Target, an AsnC family transcriptional regulator from Kiloniellaceae: MDDIDKRIINALQRDGRLSYRALAAIVGLSTPAVSERVRRLEDLGIIQGYTVQIDRRKLGWSLTAFVRLICPQDHYQAVYRLARDQREILECHHVTGEDCFVIKLMARDVAHLEQVIERFHGIGRSISSLVLSTAQEDKPVSPV

Starting nanobody, numbered sequentially rather than by an antibody scheme: EVQLVESGGGLVQAGGSLRLSCVASGITFSNFWLAWYRQPPGNERDWVATIAAPKTFYADSVKGRFTVSRDNAKNTLYLQMNSLEPEDTATYYCWDLNGHIWGQGTLVTVSS

Co-folded model of the target and the binder:
Amino acid sequence: MDDIDKRIINALQRDGRLSYRALAAIVGLSTPAVSERVRRLEDLGIIQGYTVQIDRRKLGWSLTAFVRLICPQDHYQAVYRLARDQREILECHHVTGEDCFVIKLMARDVAHLEQVIERFHGIGRSISSLVLSTAQEDKPVSPV
Amino acid sequence: EVQLVESGGGLVQAGGSLRLSCVASGITFSNFWLAWYRQPPGNERDWVATIAAPKTFYADSVKGRFTVSRDNAKNTLYLQMNSLEPEDTATYYCWDLNGHIWGQGTLVTVSS
């Protein structure tokens, strides 16, 4: 990974719809040379795909919460199934320390959020925190 | 361990007021996530109000008429219910989200 590849990655993380022509101008290469570099980054799996950022609140998901969950190891598969199957579960991380999982959820309103959190009741003990505001998320990632 | 005990229910005329109490034990005063639910006769439990400090939330049907508050010295949450209507008739339950525990309920009957 050279400095040109790093600049390509940084630019695409900020605007994934940049044309190869626009990206070439940013990094100081010809359009074919940028196209070849982007394809190589995709083939290597460094660029895993392209998507859009969505304001979940404007889609009716007004609330976000984090759930810290402690459960026995033989309940881990139930956690994975919920995380896969429930549209309200945005992230599920198996973590070190006292908690087994940290889970990010969304919901339409408080009643719905409480229902979503209660889906963990038979699986383990949870502590939930309502997100009051988000100062930063989805920052571009620079290579080390 | 969290224990929740509701009180303050009773019979009241339409347009009247009641104050429900929910006494919590086994919790420090920080980070309550408690809710009021109600179960009308022959119906499912409905969400009424939630306090998840510093925020309070209300169902549309009670907004402006009901107020949730707390007294940290007494480890007690309140539901002040004003302008009561016959449709408010239900058993009212206090619920602790993080303790996963319900209270026993207190019956409110609003006569027309």

Every structure and binding outcome here is a computed prediction, with no measurement behind it.

Round 1. What does T50V, in the nanobody's CDR2, do to the starting design?

Prediction: Binding is far weaker. T50 rests against the target's V110 and hydrogen-bonds to its E114. Valine has a similar shape but no hydroxyl, and the variant yields no reliable model of the complex. Losing the bond to that glutamate is a likely cause. The starting sequence remains the working design.

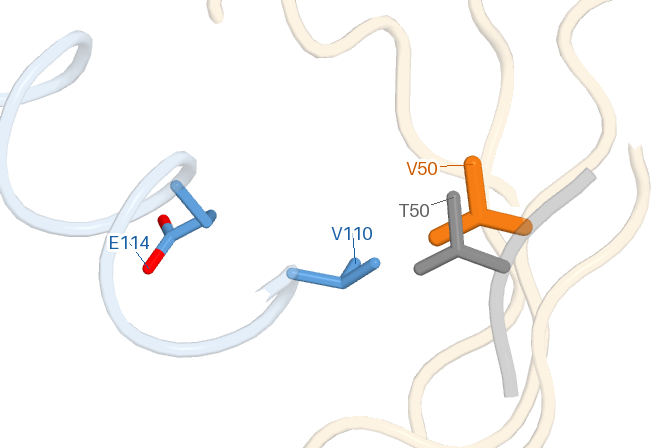
T50V beside target V110 and E114, with the old side chain gray, the new one orange and the target's residues blue. Only one of the repeated predictions is pictured each time, with dashes for its possible hydrogen bonds; a bond that most other predictions lack is treated as absent in the text.

Round 2. How does the swap A35P in CDR1 fare?

Prediction: Binding weakens sharply. A35 only grazes target E114, yet with proline there the nanobody cannot be placed with confidence. So light a contact hardly explains the loss. Proline, which restricts the backbone and lacks an amide hydrogen, may distort the strand beneath the binding surface. A35 stays.

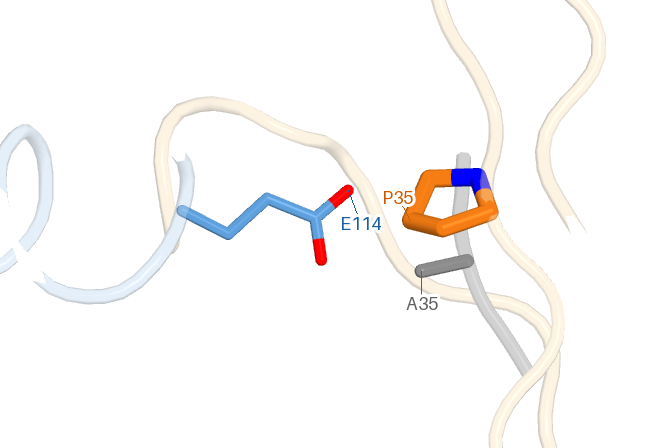
A35P, with target E114.

Round 3. What happens with L97F in CDR3?

Prediction: Much weaker binding follows. L97 lies against target I117, a natural pairing of aliphatic side chains, while F97 gives no dependable binding arrangement. Phenylalanine is also hydrophobic, so the trouble may be the size and rigidity of its ring. The swap is dropped.

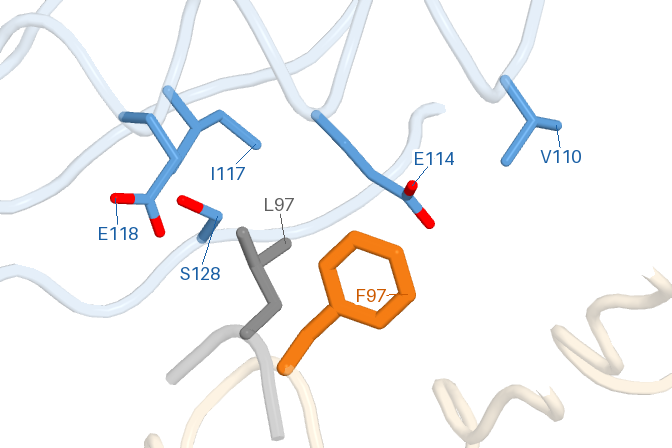
L97F among target V110, E114, I117, E118 and S128.

Round 4. What if CDR2 takes two swaps together, T50H+F57N?

Prediction: The pair makes binding far weaker and is discarded. T50 touches target V110 and bonds to E114, while the binder's F57 covers target V110 and L130. No convincing complex emerges afterward. Histidine could crowd the threonine's site, and asparagine could leave the hydrophobic patch uncovered, but their effects cannot be separated.

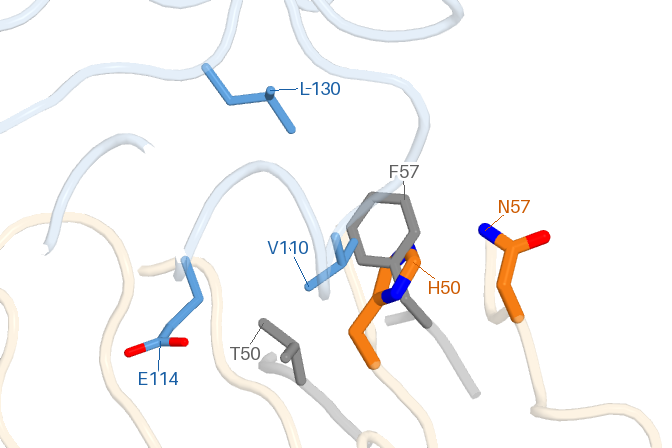
T50H+F57N near target V110, E114 and L130.

Round 5. How does the design respond to W33M in CDR1?

Prediction: Binding becomes much weaker. W33 spans the target's helix residues L113 and I117 and its strand residues S128, S129 and L130, and also hydrogen-bonds to its E114. The methionine variant has no trustworthy placement. A flexible chain with no donor group probably cannot replace the broad indole and its NH, so W33 is retained.

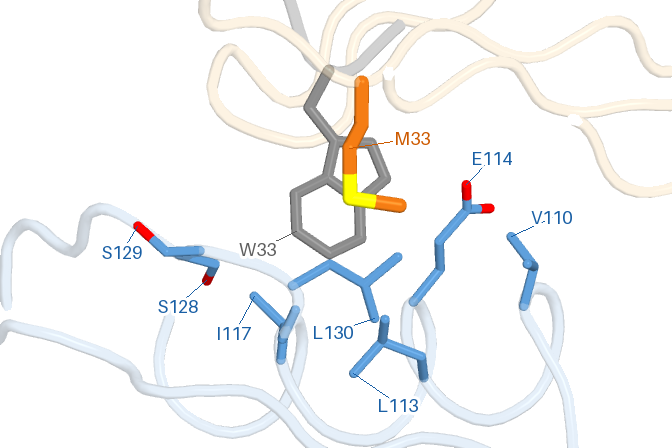
W33M with target V110, L113, E114, I117 and S128 to L130.

Round 6. What comes of K55F+W95N, in CDR2 and CDR3?

Prediction: Far weaker binding results. The binder's K55 leans on target L132, and its W95 lies over target E114 and E118. The variant's position is too uncertain to read new contacts. Trading a large ring for a small amide could remove important packing, though neither swap is tested alone. Both are set aside.

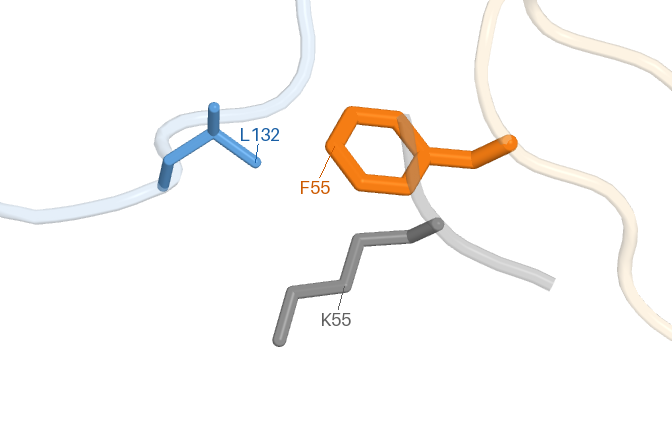
K55F next to target L132.

Round 7. Where does W33L+N98F, in CDR1 and CDR3, lead?

Prediction: Binding is again much weaker, and the working design is unchanged. Besides the wide contact of W33, the swaps put at risk N98, which touches target I127 and hydrogen-bonds to the backbone of target S128. Neither new side chain can form such bonds, which may be why no reliable complex appears.

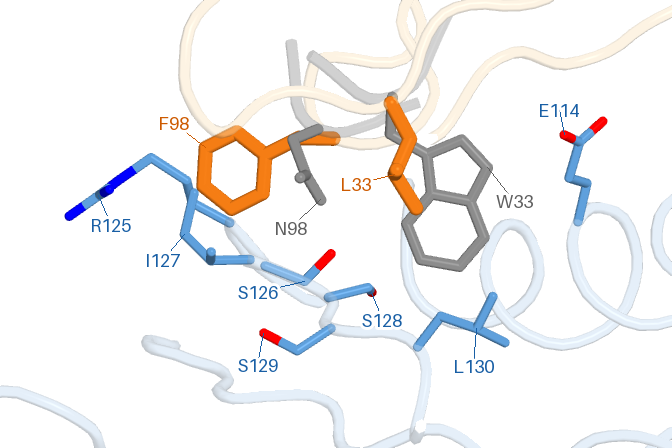
W33L+N98F laid onto the earlier design's pose, with target E114 and R125 to L130.

Round 8. What is the effect of F57Y in CDR2?

Prediction: Binding is weaker, so F57 stays. Tyrosine meets target V110 and L130 just as phenylalanine does. Elsewhere, the binder's L97 gains contact with target E114, and its H100 loses a hydrogen bond to target H121. The contacts give no clear explanation, although an added hydroxyl may be unwelcome beside a hydrophobic patch.

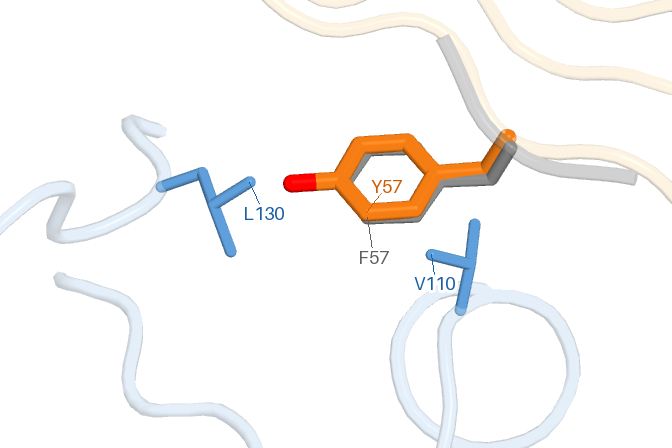
F57Y alongside target V110 and L130.

Round 9. How does F32A+A52V, in CDR1 and CDR2, turn out?

Prediction: Binding is stronger, and both swaps enter the working design. Binder position 32 makes no lasting target contact before or after. A52 makes none either, but V52 just reaches target L130. The binder's L97 gains contact with target E114, while its H100 trades hydrogen bonds to target E118 and H121 for a bond to the S126 backbone. Extra hydrophobic contact or subtly reshaped loops could contribute, but neither swap can take the credit alone.

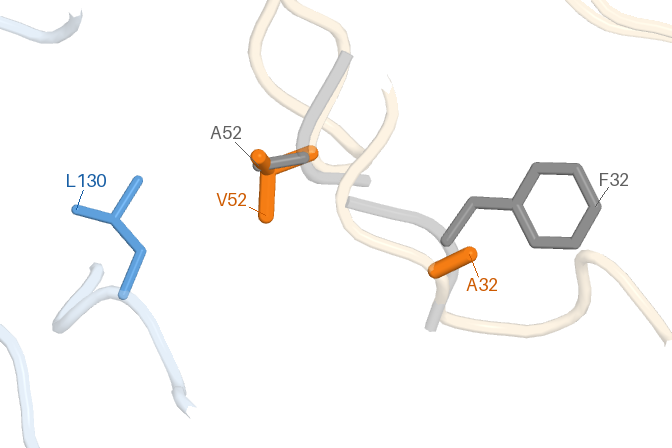
F32A+A52V, with target L130.

Round 10. What does W33F+N98W do to this new working design?

Prediction: It leaves binding far weaker and is not kept. Beforehand, the binder's W33 bridges the target's helix and strand and bonds to E114, while its N98 sits against target I127 and S128, bonding to the latter's backbone. The variant finds no dependable placement. Phenylalanine is aromatic but lacks the indole NH, and tryptophan may be too bulky at 98. Either could be responsible.

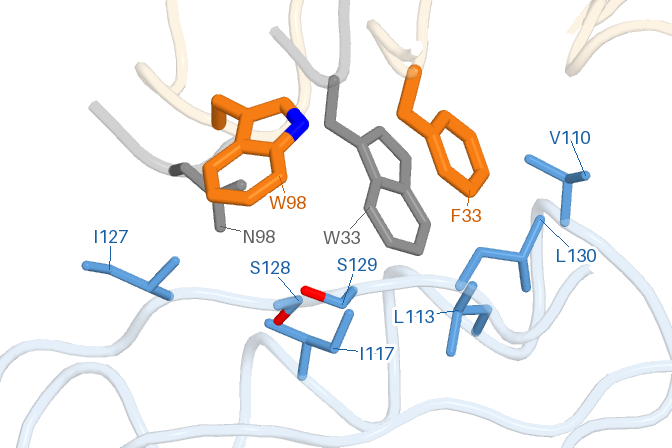
W33F+N98W among target V110, L113, I117 and I127 to L130.

Round 11. What about T50S+V52T, both in CDR2?

Prediction: Much weaker binding is the result, so T50 and V52 remain. T50 contacts target V110 and bonds to E114, and the binder's V52 brushes target L130. Serine keeps a hydroxyl but gives up a methyl group, while threonine makes position 52 more polar. Reduced hydrophobic packing is plausible, but there is no credible model of the new contacts to check.

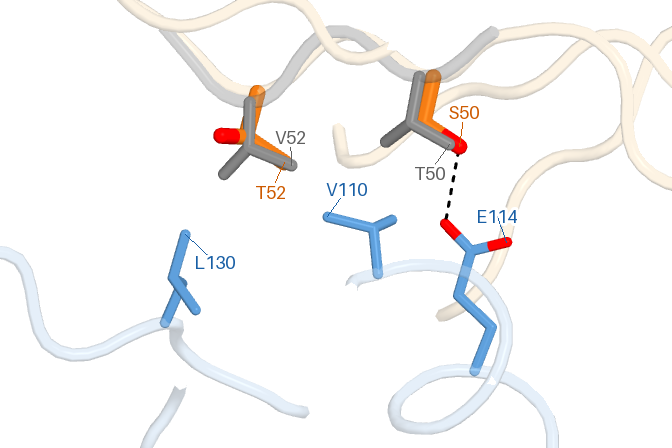
T50S+V52T near target V110, E114 and L130.

Round 12. Which way does A35S in CDR1 move binding?

Prediction: Binding grows stronger, and S35 joins the working design. Where alanine only skims target E114, serine hydrogen-bonds to it. The binder's H100 also returns from the target's S126 backbone to E118 and H121. A small hydroxyl probably helps satisfy the glutamate, whose carboxylate needs polar partners when a binder displaces the surrounding water.

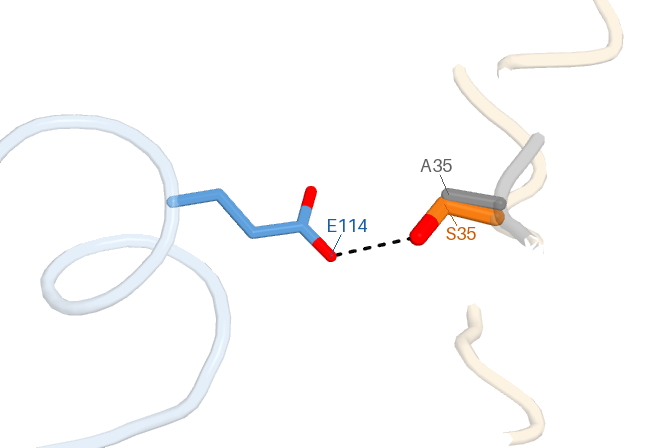
A35S beside target E114.

Round 13. What follows from G99A in CDR3?

Prediction: Binding is essentially unchanged. Neither glycine nor alanine keeps up any contact with the target, and the loop seems to accommodate the added methyl group without benefit. The working design keeps G99.

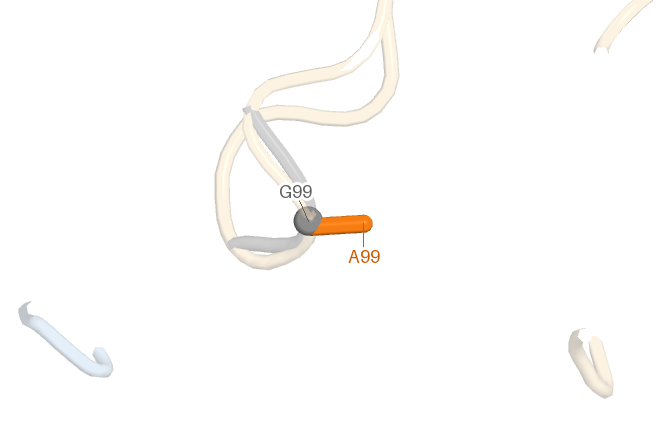
G99A, with no target residue close enough to be drawn.

Round 14. How does F57M in CDR2 compare with the working design?

Prediction: It gives weaker binding and is dropped. F57 at this stage contacts target L63, V110 and L130. Methionine holds on to V110 and L130 but loses L63. A flat, rigid ring appears to cover this hydrophobic surface better than a slender chain does.

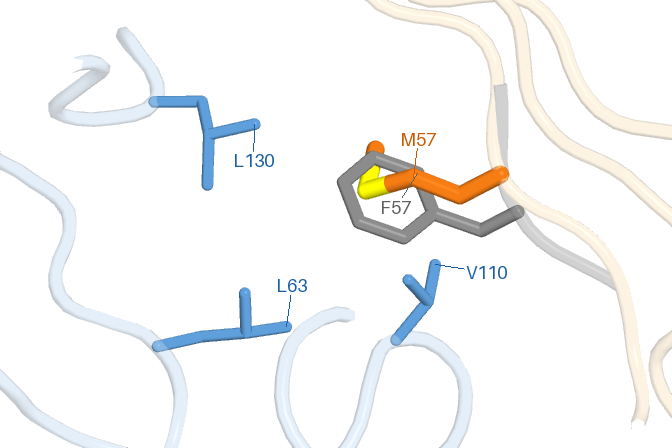
F57M with target L63, V110 and L130.

Round 15. What happens when CDR1 takes S35G?

Prediction: Binding turns weaker, so S35 stays. Glycine loses the hydrogen bond to target E114 and has no persistent contact of its own. The binder's H100 moves from target E118 and H121 to the S126 backbone, but the same shift accompanies a gain in round 9. The missing hydroxyl is therefore the likelier cause.

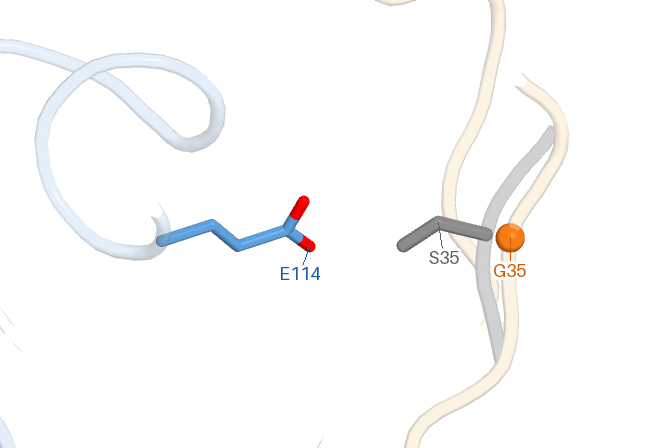
S35G near target E114.

Round 16. What does T50V+L97M, in CDR2 and CDR3, bring?

Prediction: Binding comes out weaker, and neither swap is kept. V50 still touches target V110 but lacks threonine's bond to E114, while M97, like L97, contacts target E114 and I117. Together with round 1, this points toward the lost hydroxyl, though methionine's share is unknown. The complex can be modelled this time, perhaps because the binder's S35 now also holds the glutamate.

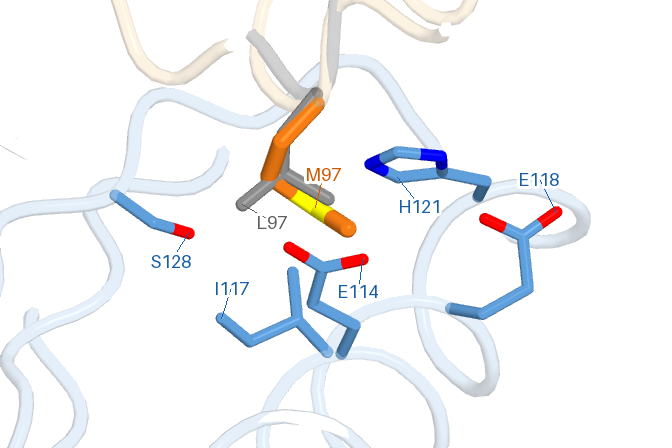
L97M among target E114, I117, E118, H121 and S128.

Round 17. How does W33I in CDR1 play out?

Prediction: Binding is far weaker, and W33 remains. Isoleucine only brushes target S128 and L130, giving up tryptophan's contacts with L113, I117 and S129 and its bond to E114. The binder's Y37 gains packing against target E114, but its P54 loses target L132. Isoleucine seems too short to bridge helix and strand, and its side chain offers no donor.

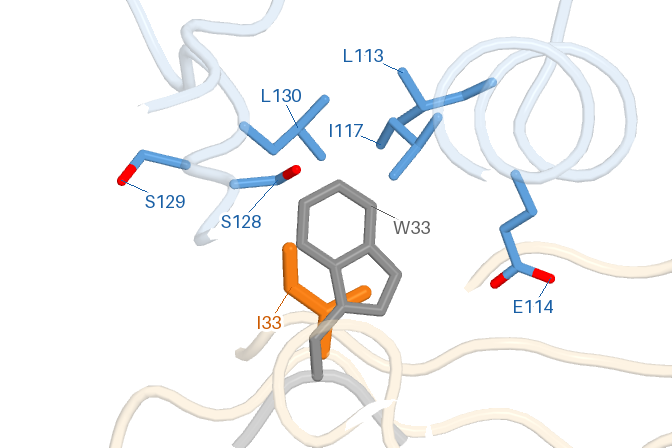
W33I with target L113, E114, I117 and S128 to L130.

Round 18. What is the outcome of L97V in CDR3?

Prediction: Stronger binding results, and V97 is carried forward. Valine contacts target E114 and I117 just as leucine does, so the contacts alone do not explain the gain. A compact side chain with less freedom to lose may fit more easily, which would agree with the poor showing of phenylalanine here.

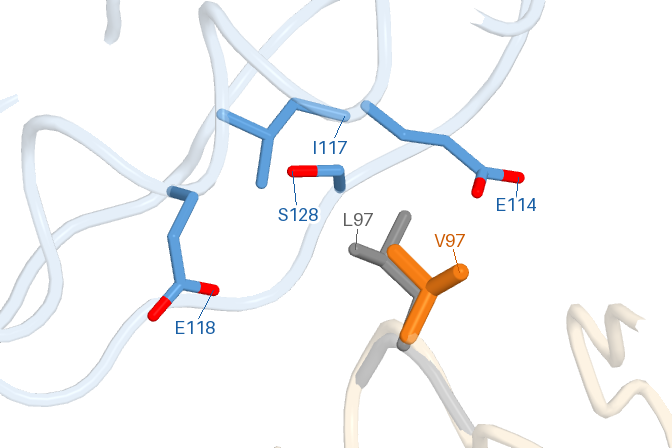
L97V beside target E114, I117, E118 and S128.

The best design overall carries F32A+A35S+A52V+L97V, and its predicted binding is far stronger than that of the starting nanobody, with a confidently modelled interface.

Final sequence: EVQLVESGGGLVQAGGSLRLSCVASGITFSNAWLSWYRQPPGNERDWVATIVAPKTFYADSVKGRFTVSRDNAKNTLYLQMNSLEPEDTATYYCWDVNGHIWGQGTLVTVSS

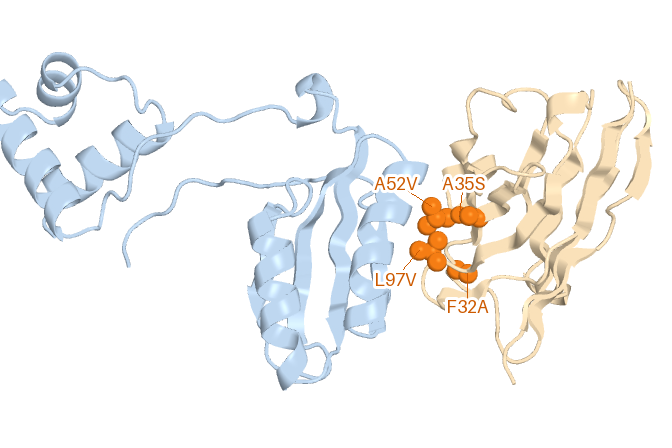
The whole final complex, with the target pale blue, the binder pale orange and the side chains that differ from the start shown as orange spheres.

The predictions favor a binder that surrounds target E114 with hydrogen-bond donors and covers the hydrophobic surface beside it. The donors are the binder's W33, S35, Y37 and T50. Position 33 calls for tryptophan, which also spans the target's helix and strand. Position 35 does best with a small hydroxyl, and position 50 with threonine, which pairs its hydroxyl with packing against target V110.

Around that center, the models prefer phenylalanine at binder position 57, over target V110 and L130, and compact valine at 97, against target I117. The binder's A32 and V52 are supported only as a pair. Its W95 covers target E118, its N98 bonds to the target's S128 backbone, and its K55 meets target L132. These seem worth keeping, although each is changed only alongside another swap. The binder's Y37, W47, P54 and H100 also make contacts but are never varied.

For stronger predicted binding, avoid replacing W33, removing donors to target E114, putting proline at 35, placing a bulky ring at 97, or making position 57 more polar or more flexible.